User: The target is the UmuC domain of DNA polymerase IV from Streptococcus suis.

Target sequence: IIHVDMDAFFAAIEVRDSPALKGKPVIIGADPRLSGGRGVVSTCNYEARAFGIHSAMSSKEAYERCPQAIFISGNYEKYQEVGRQVREIFHRYTDLVEPMSIDEAYLDVTENKLGISSAVKIAKLIQYDIWNELHLTASAGVSYNKFLAKIASDMEKPHGLTLILPEDAVGILASLPVEKFHGVG

Starting minibinder sequence: GEAEKRRRIARLLHRFERIYQEAMDLGARMRREGVLPPRAMDRLMKRVHAAIDREFFRRLKKIQ

The predicted pose of the binder on its target:
Amino acid sequence: IIHVDMDAFFAAIEVRDSPALKGKPVIIGADPRLSGGRGVVSTCNYEARAFGIHSAMSSKEAYERCPQAIFISGNYEKYQEVGRQVREIFHRYTDLVEPMSIDEAYLDVTENKLGISSAVKIAKLIQYDIWNELHLTASAGVSYNKFLAKIASDMEKPHGLTLILPEDAVGILASLPVEKFHGVG
Amino acid sequence: GEAEKRRRIARLLHRFERIYQEAMDLGARMRREGVLPPRAMDRLMKRVHAAIDREFFRRLKKIQ
């Protein structure tokens, strides 16, 4: 099982499409100065995360932490189209694609269209195709079930790839820095 | 000791693997039936999975 999670998806798309945003903290959500302090962060790029900003945080708090952040009201139709393009890439490798959301999916590549025996190699090819064709990055996790694949995909972000083998799962979990996962999750 | 910790973690992991799969199966059924608009379905699934993750890591911390 491969879990693929697009890195800061909505914000990454906006930065990709507007080079002037490169290197700047970008927040997808209503600008609190225009909304009367209302709204929540839908997502934000890693530059914004450096200020402690995260999804579901109030837009007001996000502004207080980073007044220089650029707020963009999202365009969900655009994000749906990019998501469709990402899923087309997945379908080159397998028909067994189970979407979790617009930016996350599970892929069963046990029997894949390319005869590739390594799920890690397929995950790398998918990450490469997404970057080369869409100019976006994704993090991937590989394991023997969906739950561990999802945990693996969170262990190295952005643009990470992590494998959890069955024999290593318990040992990895025994020493996992749970605080880091709680704080981002 | 360490062997007991590993056994407790293994049992916790197996339990949450099943819970997670049940949540995925329910979500897939809801998507097929069109219970919610796609954006709302995405938000619901993210919230459900975050809650499962939070409880798993809360329990894992106590064993570590």
């Amino acid at each position: 099982i491969i879990h693929v999670d697009m890195d800061a998806f909505f914000a990454a798309i906006e930065v990709r499409d507007s080079p002037a945003l490169k290197g700047k903290p970008v927040i997808i959500g209503a600008d609190p100065r225009l909304s009367g302090g209302r709204g929540v962060v839908s997502t934000c790029n890693y530059e914004a995360r450096a200020f402690g900003i995260h999804s579901a945080m109030s837009s007001k708090e996000a502004y207080e932490r980073c007044p220089q952040a650029i707020f963009i009201s999202g365009n969900y139709e655009k994000y749906q189209e990019v998501g469709r393009q990402v899923r087309e890439i997945f379908h080159r490798y397998t028909d067994l694609v189970e979407p979790m959301s617009i930016d996350e999916a599970y892929l069963d590549v046990t029997e894949n269209k390319l005869g590739i025996s390594s799920a890690v190699k397929i995950a790398k090819l998918i990450q490469y195709d997404i970057w080369n064709e869409l100019h976006l990055t994704a993090s991937a996790g590989v394991s023997y079930n969906k739950f561990l694949a999802k945990i693996a995909s969170d262990m190295e972000k952005p643009h990470g790839l992590t494998l959890i083998l069955p024999e290593d799962a318990v040992g990895i979990l025994a020493s996992l820095p749970v605080e880091k996962f709680h704080g981002v999750g | 000791g360490e062997a007991e910790k590993r056994r407790r973690i293994a049992r916790l992991l197996h339990r949450f693997e099943r819970i997670y799969q049940e949540a995925m199966d329910l979500g897939a059924r809801m998507r097929r039936e069109g219970v919610l608009p796609p954006r709302a379905m995405d938000r619901l699934m993210k919230r459900v999975h975050a809650a499962i993750d939070r409880e798993f890591f809360r329990r894992l911390k106590k064993i570590q």

Model: Every structure and binding effect discussed here is computed rather than measured.

User: Predict the consequence of the binder replacements A28S, M45Y and D53I for target engagement.

Model: Probably stronger engagement, so this becomes the running best. On helix 1, S28 hydrogen-bonds to target E98, where alanine had no steady contact. On helix 2, Y45 rests against target M100, which methionine only grazed. I53 trades a salt bridge with target K150 for packing against it, and removes a negative charge near target D154. Any of these could contribute.

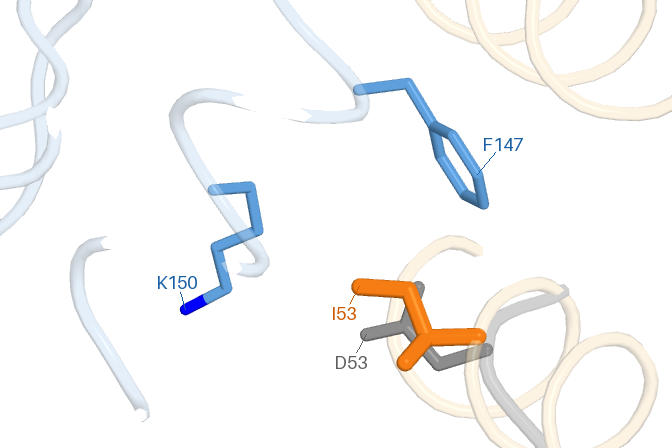
D53I beside target F147 and K150, with the old side chain gray, the new one orange and target residues blue. Dashes in these pictures mark polar contacts in a single prediction; the description keeps to bonds found in a majority of the models.

User: My colleague thinks the L13F, F56Y, F57L variant binds more poorly than the running best. Is that true?

Model: Yes, it is predicted to bind far more poorly. L13 on helix 1 and F56 and F57 on helix 2 covered a hydrophobic patch including target F147, I151, L173 and F181. The variant has no reliable docked structure, so its contacts cannot explain the loss.

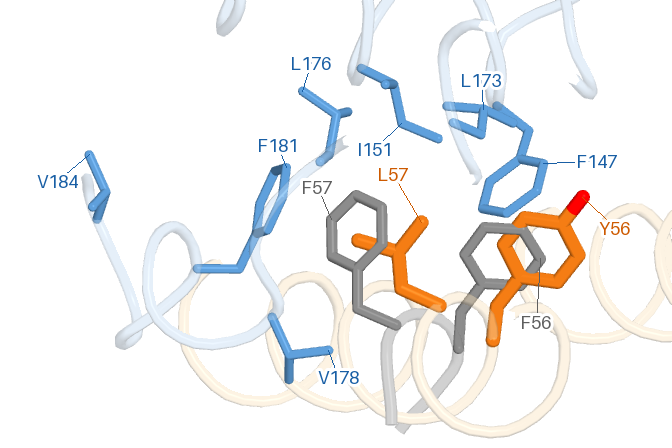
F57L and F56Y with target F147, I151, L173 and F181.

User: Is the F16N, Y45F variant a stronger or weaker binder than the running best?

Model: Weaker, as modelled. N16 on helix 1 still meets target F147, but a small polar amide probably suits that ring less than phenylalanine does. F45, lacking the hydroxyl, only brushes target M100, and binder R54 leaves target G183.

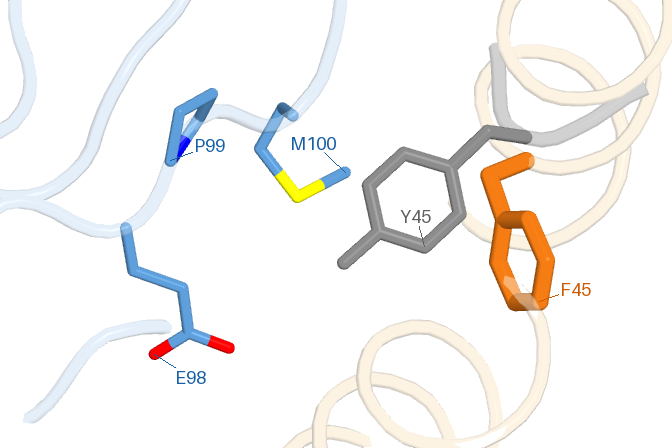
Y45F near target E98, P99 and M100.

User: What is your best estimate of whether A10R with G27L strengthens, weakens or preserves binding?

Model: Strengthens, by this estimate, and both carry forward. On helix 1, R10 lies against target V170, which alanine hardly reached, while L27 just grazes target M100. Replacing glycine may also steady the helix. Binder D25 gains a salt bridge to target K146, though it also nears the like-charged target E98.

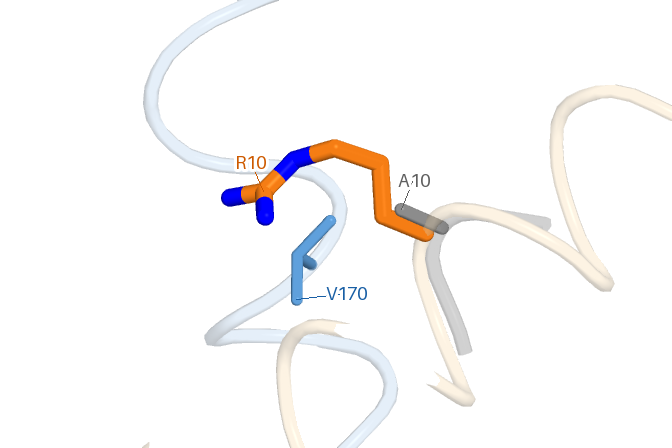
A10R beside target V170.

User: Does the M24F, L60W variant weaken or strengthen the association?

Model: It is predicted to weaken it. F24 on helix 1 extends from target M100 to E98, Y106 and K146, but binder D25 loses its salt bridge. W60 on helix 2 keeps target L173 and swaps V178 for A174, while binder I9 loses target L173. The bulky rings may disturb their neighbours.

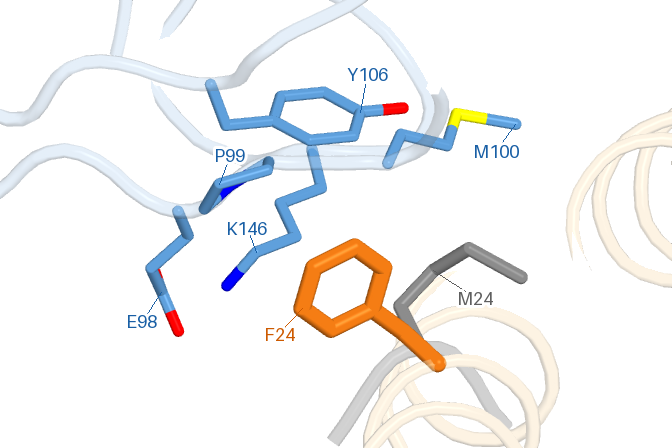
M24F among target E98, M100, Y106 and K146.

User: Predict the consequence of E17D, Y45M and F56L.

Model: Probably much weaker engagement. The shorter D17 on helix 1 keeps a hydrogen bond to target N145 but loses Y144 and F147. In the running best, Y45 reaches target S101 and hydrogen-bonds to E104, whereas M45 meets only M100. L56 lets go of target L173. All three seem to lack the necessary reach.

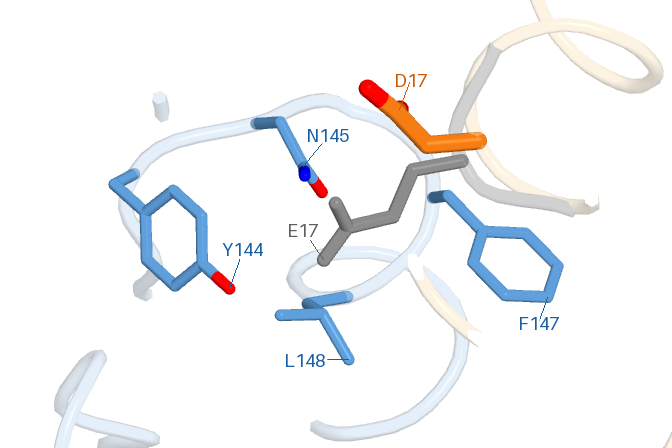
E17D with target Y144, N145 and F147.

User: Is my colleague right that the I53L, F56D, F57L variant binds more poorly than the running best?

Model: Yes, the prediction is far poorer binding. These helix 2 positions covered nonpolar target residues, including F147, L173 and F181. Burying aspartate there would probably be costly, but no trustworthy complex emerges to show the cause.

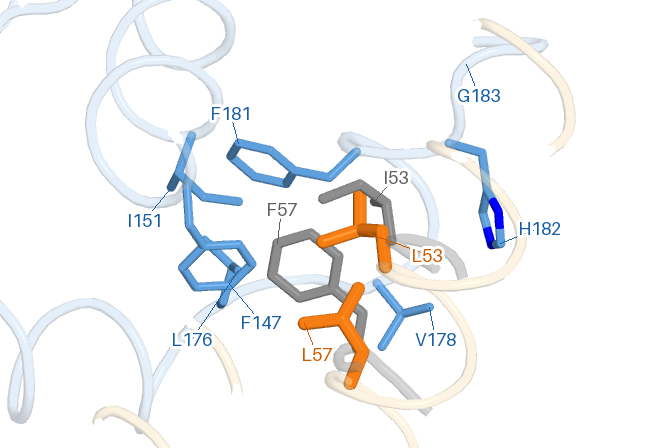
F57L and I53L with target F147, I151, V178 and F181.

User: Is the I9V, F56L variant a stronger or weaker binder?

Model: Weaker, by prediction. I9 on helix 1 touched target V170, L173 and A174, while valine reaches only V170. L56 again keeps target F147 but loses L173. Both smaller side chains retreat from target L173, suggesting it needs close cover.

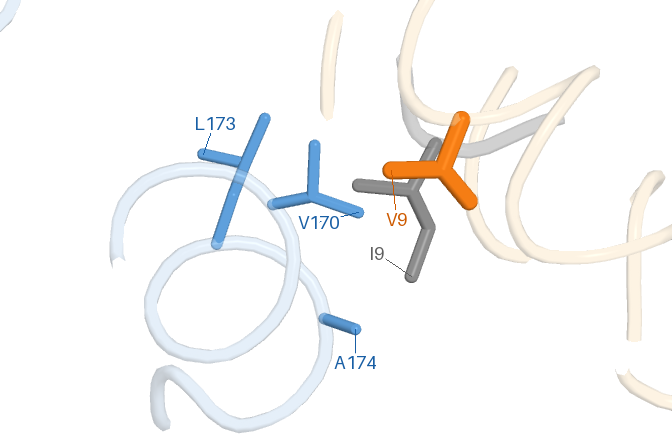
I9V beside target V170, L173 and A174.

User: Would you estimate that L13F, Y45F and F56Y together strengthen, weaken or preserve binding?

Model: They weaken it greatly, by this estimate, leaving no dependable binding arrangement. F45 cannot make tyrosine's hydrogen bond to target E104. L13F and F56Y also appeared together in an earlier large loss, so added bulk around target F147 and L173 may fit badly, though neither is tested alone.

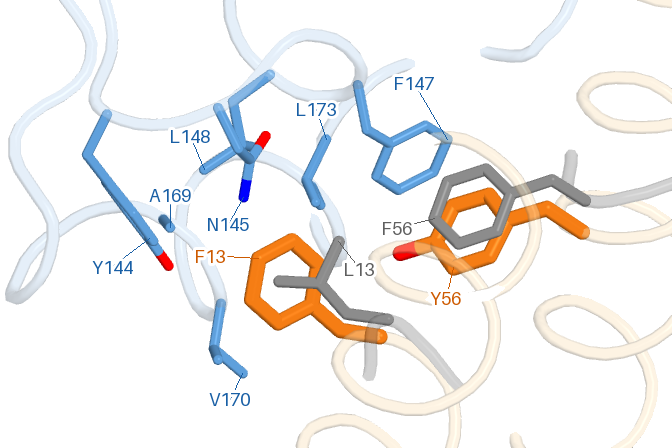
L13F and F56Y around target F147, L148 and L173.

User: Does the H49S, F57M variant weaken or strengthen the association?

Model: It strengthens it greatly in the prediction, and becomes the running best. On helix 2, M57 keeps phenylalanine's contacts with target I151, L176, V178 and F181 and adds V184, perhaps because a flexible chain fits this pocket better. S49 largely withdraws from target K150, where histidine rested, and binder Y20 and I53 now pack there. Either replacement could drive the gain.

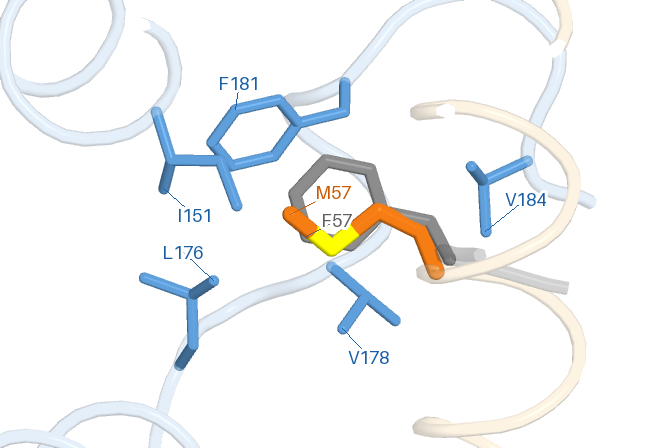
M57, from F57M, among target I151, L176, V178, F181 and V184.

User: Predict the consequence of F16V, F56M and Q64Y.

Model: Probably much weaker engagement. The smaller V16 still touches target F147, but M56 loses target I151, as does binder M57. At the binder's C-terminus, Y64 stays against target A174 but lacks glutamine's hydrogen bonds to the backbone of L173 and L176. Removing two rings from target F147 may loosen the hydrophobic centre.

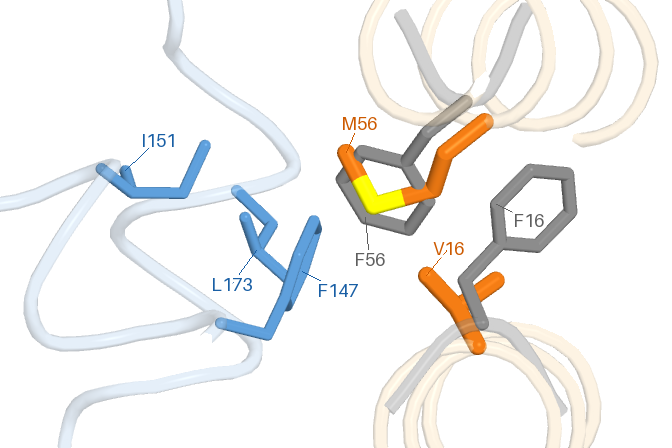
F56M and F16V with target F147, I151 and L173.

User: My colleague expects the E17S, S28F, Q64Y variant to bind more poorly than the running best. Do you agree?

Model: Yes, the prediction agrees. S17 retains its hydrogen bond to target N145 but no longer packs against it. F28 replaces the hydrogen bond to target E98 with packing on E98 and M100, probably a poor trade beside a carboxylate. Y64 does bond to the target backbone here, so the tyrosine does not always break that link.

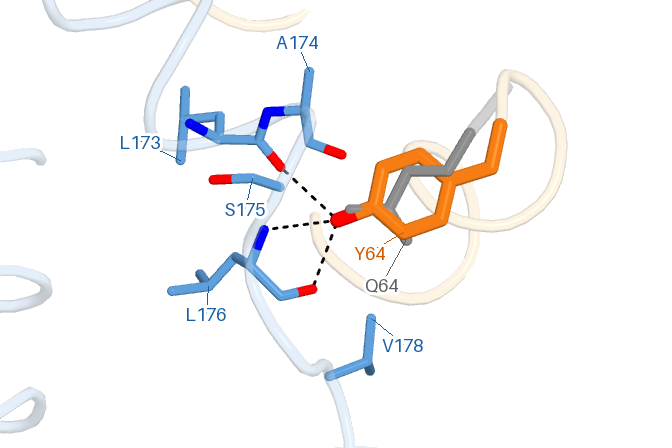
Q64Y near target L173, A174 and L176.

User: Is the R31F, R39I variant a stronger or weaker binder?

Model: Weaker, as computed. R31 on helix 1 hydrogen-bonded to the backbone of target P99 and M100, whereas phenylalanine can only lean on P99. I39 on helix 2 touches target Y76 as arginine did, so the lost hydrogen bonds are the likelier cause.

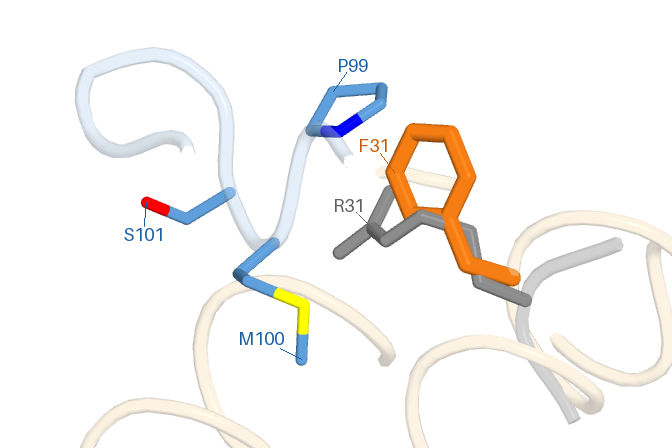
R31F beside target P99, M100 and S101.

User: What is your best estimate for M24E, R39L and Y45Q: is binding strengthened, weakened or preserved?

Model: Weakened, by this estimate. E24 keeps target K146 and swaps M100 for Y106, without forming a salt bridge. L39 still meets target Y76. Q45 loses target S101 and E104, and binder S28 loses its bond to target E98, perhaps because glutamate brings a like charge nearby.

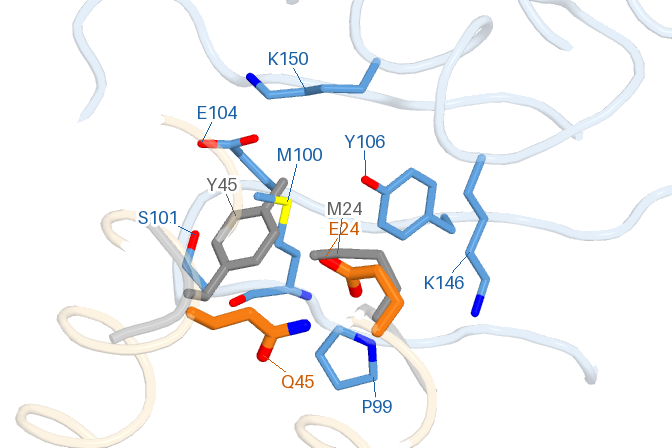
Y45Q and M24E with target M100, E104, Y106 and K146.

User: Does the Y20P, L27T, K46I variant weaken or strengthen the association?

Model: It is expected to weaken it greatly. Y20 hydrogen-bonded to target Y106 and lay against K146, F147 and K150. Proline keeps only F147 and may kink helix 1. T27 gives up a faint touch on target M100, and I46 on helix 2 forfeits lysine's salt bridges to target D103 and E104.

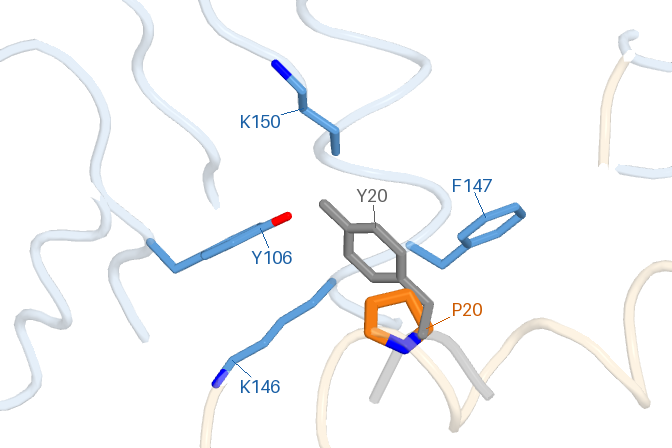
Y20P with target Y106, K146, F147 and K150.

User: Which design is best overall, and what does this target want?

Model: The best carries A10R, G27L, A28S, M45Y, H49S, D53I and F57M. It is predicted to bind far better than the start, with a confidently modelled interface.

Final sequence: GEAEKRRRIRRLLHRFERIYQEAMDLLSRMRREGVLPPRAMDRLYKRVSAAIIREFMRRLKKIQ

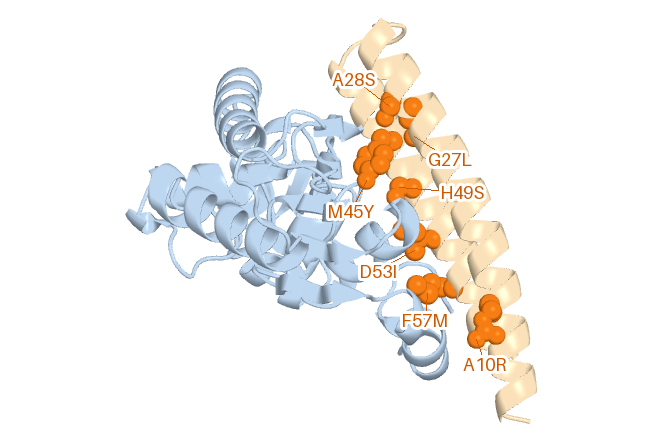
The final complex, with the target pale blue, the binder pale orange and side chains that differ from the start as orange spheres.

Since replacements came in groups, individual preferences are inferences. The predictions favor closely fitted hydrophobic cover for target F147, I151 and L173, supplied by binder I9, L13, F16 and F56, with flexible M57 in the pocket by target F181.

Around that centre they favor matched polar groups: binder E17 for target N145, Y20 for target Y106, S28 for target E98, R31 for the backbone of target P99 and M100, and Y45 and K46 for target E104.

They disfavor shortening binder positions 9, 16 and 17, adding bulk at 13, 24 or 60, placing proline within helix 1, and trading those polar partners for nonpolar side chains. Every variant that replaces F56 or Y45 is predicted to bind more weakly.